The target is a DUF3194 domain-containing protein from Thermoproteota.

Target sequence: MTALRRLIRLFFNTYYEEDAKRVIEALEREAAPSKVRVTRSRVVPELYYVEIPLAGVESREEAARLAEKLAATARAVSDTVFGVKAYVVGWEDSAG

Starting binder sequence: ESMKEFLRDQFSSPDFQRRLRRFLRENPEDAREFREDLRAARSEAEVLAAPVAAAFGLDPETARDIAESLQ

Predicted complex (target, then binder):
Amino acid sequence: MTALRRLIRLFFNTYYEEDAKRVIEALEREAAPSKVRVTRSRVVPELYYVEIPLAGVESREEAARLAEKLAATARAVSDTVFGVKAYVVGWEDSAG
Amino acid sequence: ESMKEFLRDQFSSPDFQRRLRRFLRENPEDAREFREDLRAARSEAEVLAAPVAAAFGLDPETARDIAESLQ
Repeated sequence: MTALRRLIRLFFNTYYEEDAKRVIEALEREAAPSKVRVTRSRVVPELYYVEIPLAGVESREEAARLAEKLAATARAVSDTVFGVKAYVVGWEDSAG
Repeated sequence: ESMKEFLRDQFSSPDFQRRLRRFLRENPEDAREFREDLRAARSEAEVLAAPVAAAFGLDPETARDIAESLQ
């Protein structure tokens, strides 16, 4: 059985680690009880990649609204946060 | 503004390429993996997956899935 991975992928940039921590905390609060997974780029140190599992989300539309809400949350943390993008994966139509 | 434009801007820019070359020069094992990824690539998405994997230390399948967002 193929596992379906329904999650939100979110990218954000900041040059300030304290602001990155604040973004991560805000995303975790908004996404609770889902745990977020964060990876900082080794090539572009200001760039962060976040995976947010979609627990309890029933539709692609609901997931998309959550993705936009999470992106807005990240942007609101600090003026130093930039280049924020989020999108949903795992909601592909089975019949194509 | 779209996710495709964001990923292309982020991973194809001259600035990113300069930083990537520096990172690979300083990290020989990652450079080897990067070259092997490029050698094995069979699509544009797989070519773009190599810099994504290098940038984040991600597994090949995740990096390819992210890179497919460019297509």

All structures and binding outcomes described here were computed, and none was measured.

The first design combined M3L and Q10F in helix 1 of the binder and ranked lower than the starting sequence, which remained the current lead. M3 had rested against target K85, A86 and Y87, whereas leucine reached only K85 and Y87. F10 kept the glutamine's contact with target L47 and added V44, but binder S69 lost its hydrogen bond to target Y87. The added hydrophobic contact may not have offset these losses, although neither change was tested alone.

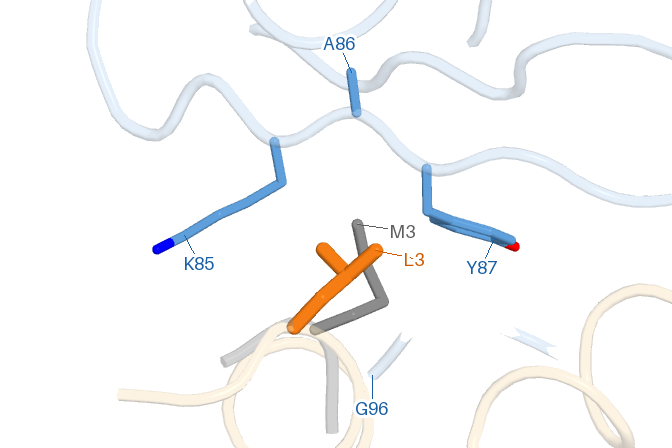
M3L beside target K85, A86, Y87 and G96, with the old side chain in gray, the new one in orange and target residues in blue, as in all close-ups. These views use one predicted model apiece and draw its polar contacts as dashes; the description keeps to bonds found in a majority of the models.

With A55L in helix 4, computed binding went down. Like alanine, leucine made backbone hydrogen bonds to target S41 and R42 and touched V43, and it also reached V44 and L47. However, binder Q10 lost target L47, F56 lost target R40, and D65 no longer lay against target R9. The larger side chain may have displaced its neighbours at a site where the backbone already fitted closely.

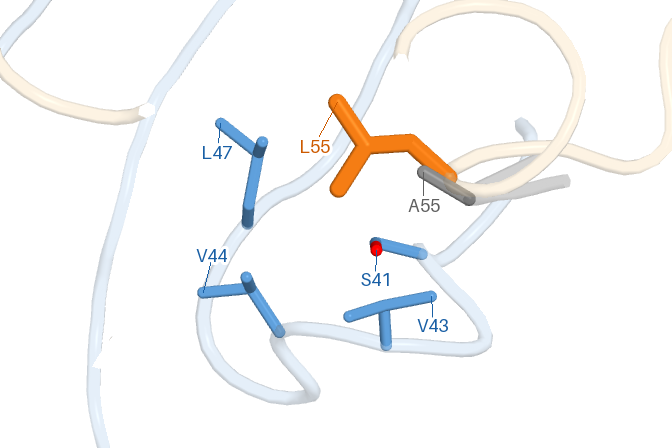
A55L with target S41, V43, V44 and L47.

S2T in the N-terminal loop, together with F6M in helix 1, ranked higher and became the current lead. S2 had only grazed target K85, and threonine made no lasting contact. Methionine retained the phenylalanine's contact with target K85 but not with target F11. Nearby, binder L7 gained target K85 and Y87, and Q10 formed a hydrogen bond to K85, while M3 lost target A86 and Y87. The benefit may have come from a resettling of helix 1.

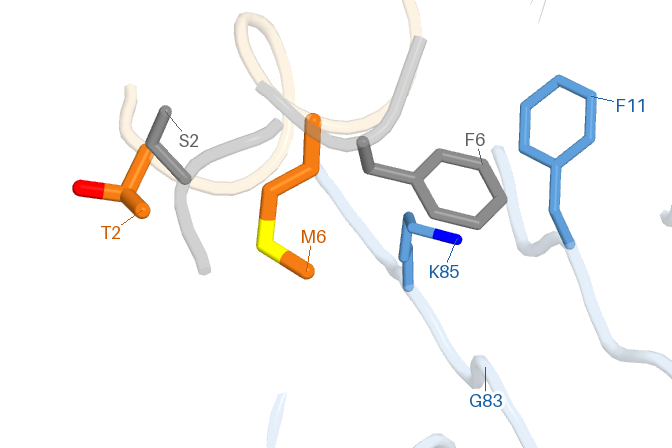
F6M and S2T with target F11, G83 and K85.

Pairing F16I in helix 2 with S69D in helix 5 sent computed binding sharply down. F16 had covered target V43 and V44, but isoleucine reached only V44. Aspartate replaced the serine's hydrogen bonds to target R9 and Y87 with a salt bridge to R9 and packing against Y87. Binder Q10 also lost its bond to target K85, and L70 lost target Y87. Either the reduced cover of the valines or the altered polar contacts could have been responsible.

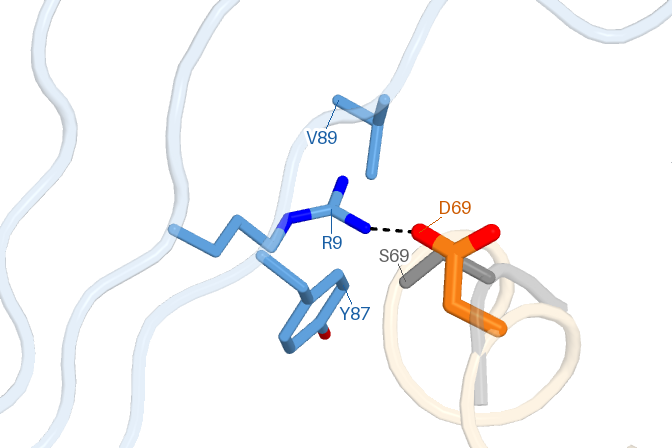
S69D with target R9, Y87 and V89.

M6F, which restored the original residue while keeping T2, ranked lower than the current lead. The ring lay against target G83 rather than K85. The contact of binder L7 with target Y87 and the hydrogen bond from Q10 to target K85, both of which had arrived with methionine, disappeared. This comparison supported a contribution from F6M to the earlier gain.

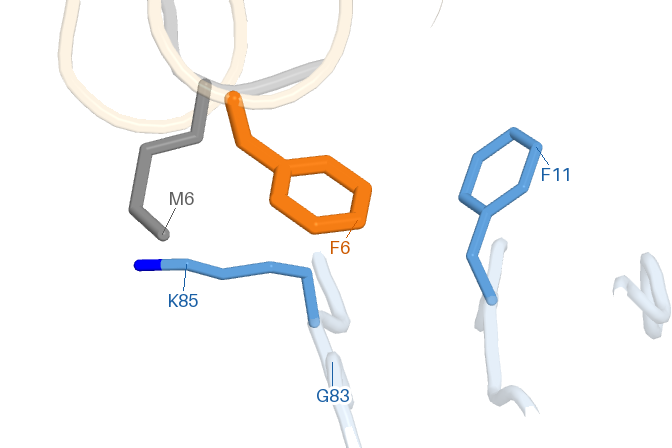
M6F with target F11, G83 and K85.

The design carrying R19N in helix 2 and F56T in helix 4 ranked far lower, and its position on the target could not be modelled reliably. In the current lead, R19 touched target V44 and formed a salt bridge with E46, while F56 sat among target F11, T39, R40, S41, L47 and Y49. Asparagine lacks the reach and charge of arginine, and threonine is too small to replace a phenyl ring. Losing so well surrounded a ring was a plausible cause, but the two effects were not separated.

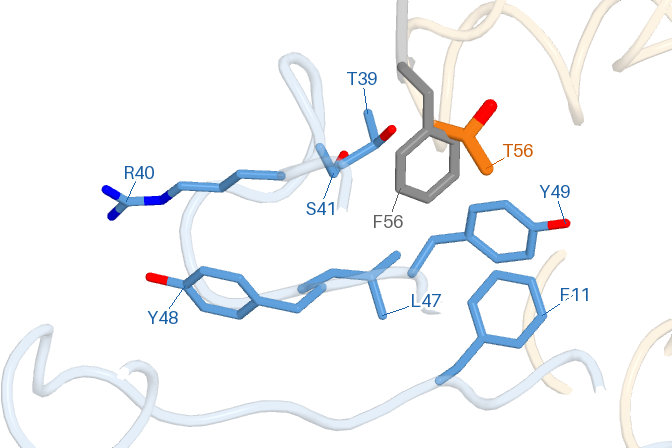
F56T with target F11, T39, R40, S41 and L47 to Y49.

Computed binding also went down with M3F in helix 1 and R22E in helix 2. Phenylalanine added target Y87 to the methionine's contact with K85, and residue 22 stayed clear of the target with either charge. Binder L7 lost target Y87, Q10 lost its bond to target K85, and R19 lost target V44. The ring may have taken the place of L7 at Y87, though an indirect effect of the charge reversal could not be excluded.

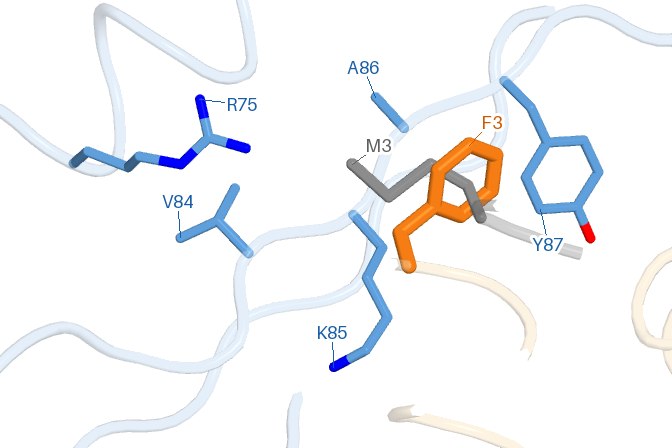
M3F with target R75 and V84 to Y87.

M6L ranked lower, so methionine was retained. Both side chains lay against target K85, and the only other difference was added packing between binder S69 and target Y87. The contacts did not explain the decline.

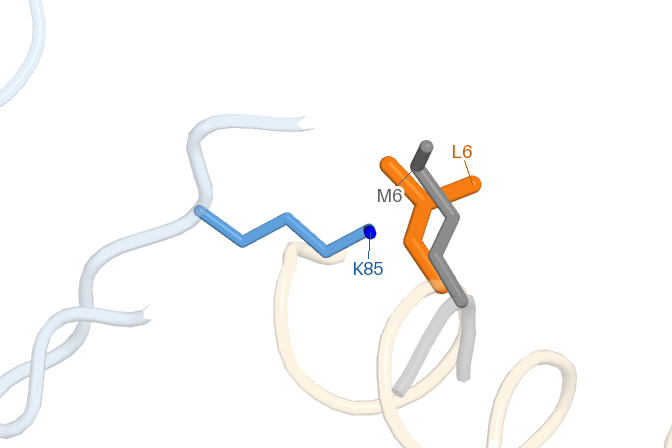
M6L with target K85.

Changing the binder's own F11 in helix 1 (F11Y) drove computed binding far down and left the complex without a dependable model. The phenylalanine had made only glancing contact with the target's F11, too little to account for such a loss. A hydroxyl group may have been poorly tolerated in the binder's own packing or at the edge of the interface.

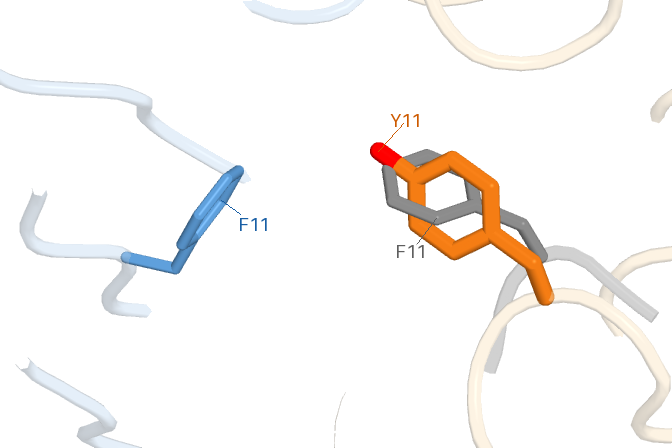
Binder F11Y with target F11.

A63R in helix 5 ranked higher and was carried forward. Neither alanine nor arginine was in sustained contact with the target, and the differences appeared elsewhere. Binder E1 gained a salt bridge to target K85, M3 moved from target K85 to R9 and Y87, and L7 left target K85 and Y87. The effect was presumably indirect, perhaps through the stability or placement of helix 5.

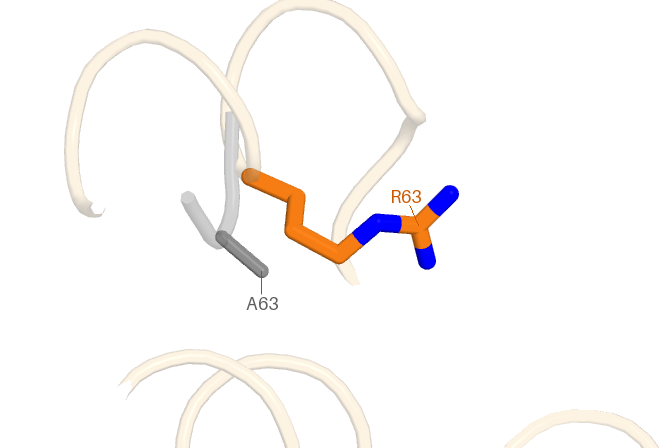
A63R, with no target residue close enough to be drawn.

For F56Y in helix 4, computed binding went down. Tyrosine kept the contacts with target T39, R40, S41, L47 and Y49 but lost those with F11 and Y48. Binder L7 also lost target F11, and D65 lost a backbone hydrogen bond to target R9. The site appeared to suit an unsubstituted ring, probably because a hydroxyl needs both extra room and a polar partner.

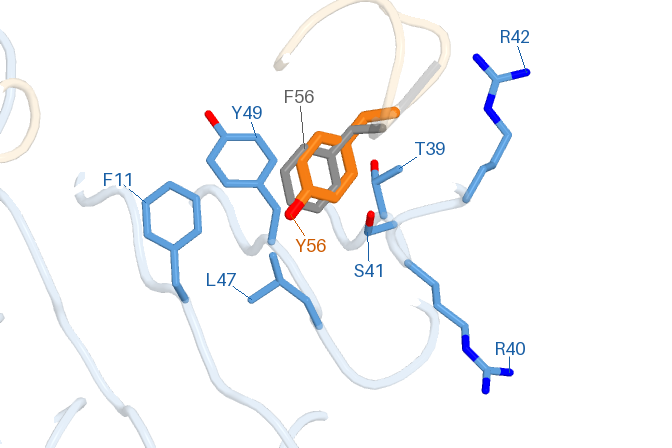
F56Y with target F11, T39 to R42, L47 and Y49.

D59N, in the loop before helix 5, ranked far lower than the current lead. Aspartate had formed a salt bridge with target R37, whereas the similarly sized but neutral asparagine made no persistent contact. The salt bridge from binder E1 to target K85 was lost too, as were the contacts of M3 with target R9 and of M6 with target F11. The charge probably mattered, although aspartate may also have helped to shape the loop.

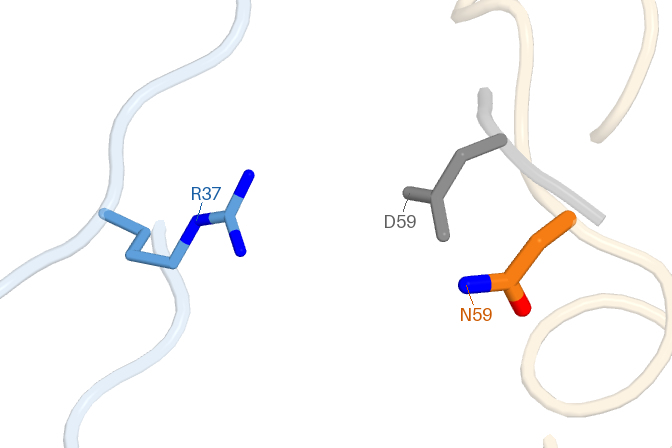
D59N with target R37.

Computed binding went up with M6W in helix 1, and this design became the current lead. Tryptophan kept the methionine's contacts with target F11 and K85 and gave up Y87. Binder M3 shifted from target R9 to K85, binder F11 gained target L47, and E1 exchanged its salt bridge to target K85 for a backbone hydrogen bond. The broad indole may have covered target F11 and the aliphatic part of K85 more effectively, but the poorer results with phenylalanine and leucine argued against a general preference for rings or hydrophobicity. The salt bridge from D59 to target R37 was also absent here, so its loss alone was unlikely to explain the D59N result.

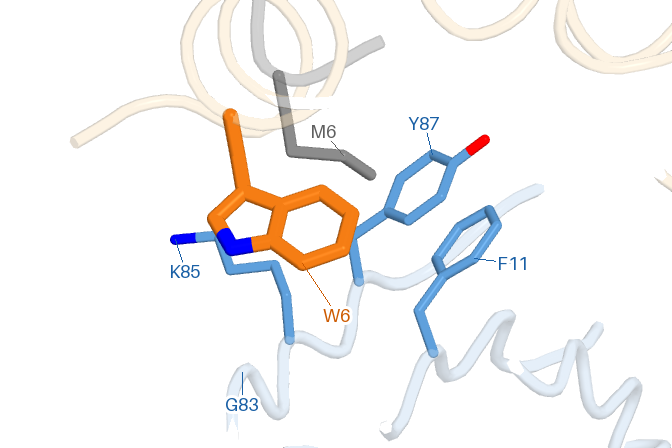
M6W with target F11, G83, K85 and Y87.

P51T in helix 4 and D65E in helix 5 together ranked higher, and both were kept. Residue 51 made no regular contact with the target before or after. D65 had only brushed target R5 and R9, while the longer glutamate formed a salt bridge with R5, despite lying near the like charge of target E51. Binder E1 regained its salt bridge to target K85, M3 returned to target R9, and R19 added target V43. The new ion pair may have helped, as may the removal of a proline from a helix, but neither change was isolated.

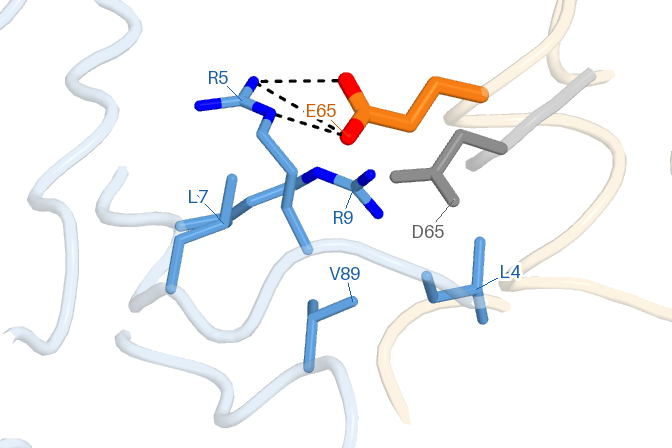
D65E with target L4, R5, L7, R9 and V89.

T2I, in the N-terminal loop, brought computed binding down. Threonine had skimmed target Y87, and isoleucine only skimmed K85. Binder L7 and F11 gained contact with target F11, but E1 lost its salt bridge to target K85, M3 moved from target R9 to K85, and R19 lost target V43. Isoleucine found little surface to bury and may instead have repositioned the N-terminus.

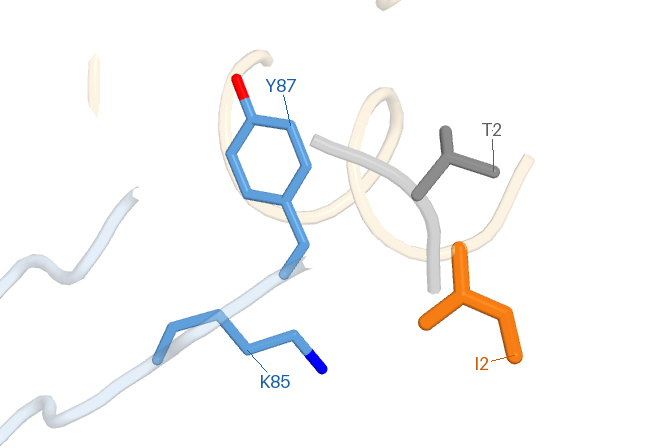
T2I with target K85 and Y87.

M3I in helix 1 with R19F in helix 2 ranked about level with the current lead and was not adopted. Isoleucine kept target F11 and Y87 and exchanged R9 for K85. Phenylalanine covered target V43 and V44 as arginine had, but could not form the salt bridge to E46. Binder L7 gained target F11, while A55 lost its backbone bond to target S41. Both changes may have been tolerated, or their effects may have cancelled.

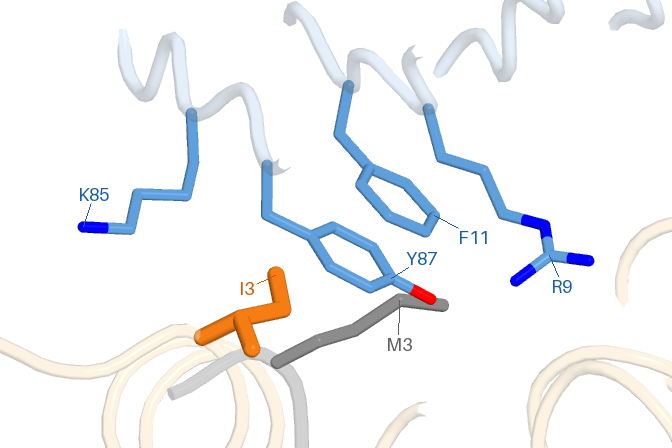
M3I with target R9, F11, K85 and Y87.

The best design overall was the one obtained with P51T and D65E. It differed from the starting sequence by S2T, F6W, P51T, A63R and D65E, ranked far higher, and had a confidently predicted interface.

Final binder sequence: ETMKEWLRDQFSSPDFQRRLRRFLRENPEDAREFREDLRAARSEAEVLAATVAAAFGLDPETRREIAESLQ

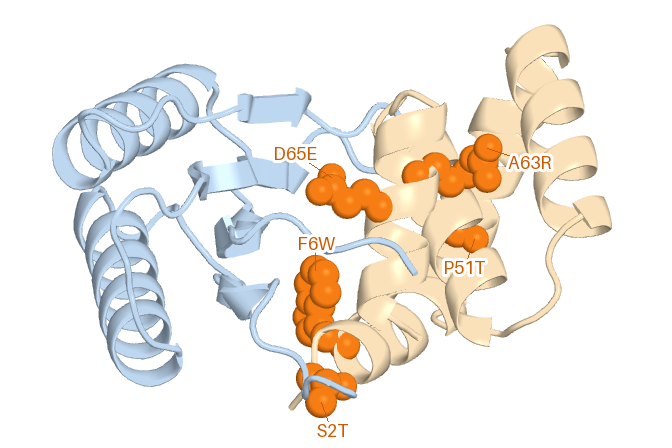
The whole final complex, with the target in pale blue, the binder in pale orange and side chains that differ from the start as orange spheres.

The predictions favored a binder built around the target segment from T39 to Y49. Phenylalanine at binder position 56 sat between this segment and target F11, and A54 and A55 made backbone hydrogen bonds to target S41 and R42, with alanine preferred over leucine at 55. Binder F16, R19, L20 and F23 gave nonpolar cover to target V43 and V44. On helix 1, the models favored tryptophan at 6 against target F11 and K85, and no design that replaced the neighbouring M3 improved on its parent.

Around this core, the best model paired binder E1, D30, D59 and E65 with target K85, R42, R37 and R5, respectively, and binder R19 with target E46. Binder T62 and S69 added hydrogen bonds to target R37 and R9. Among the acidic residues, only D59 was supported by a single change. Arginine was also favored at 63, away from the interface.

The predictions argued against tyrosine at binder positions 11 and 56, neutral asparagine at 59, isoleucine at 2, and leucine or phenylalanine at 6. They also disfavored shrinking F16 or F56, although those changes were tested only in pairs. Added hydrophobic contacts were not enough to raise computed binding, and often came at the expense of neighbouring ones.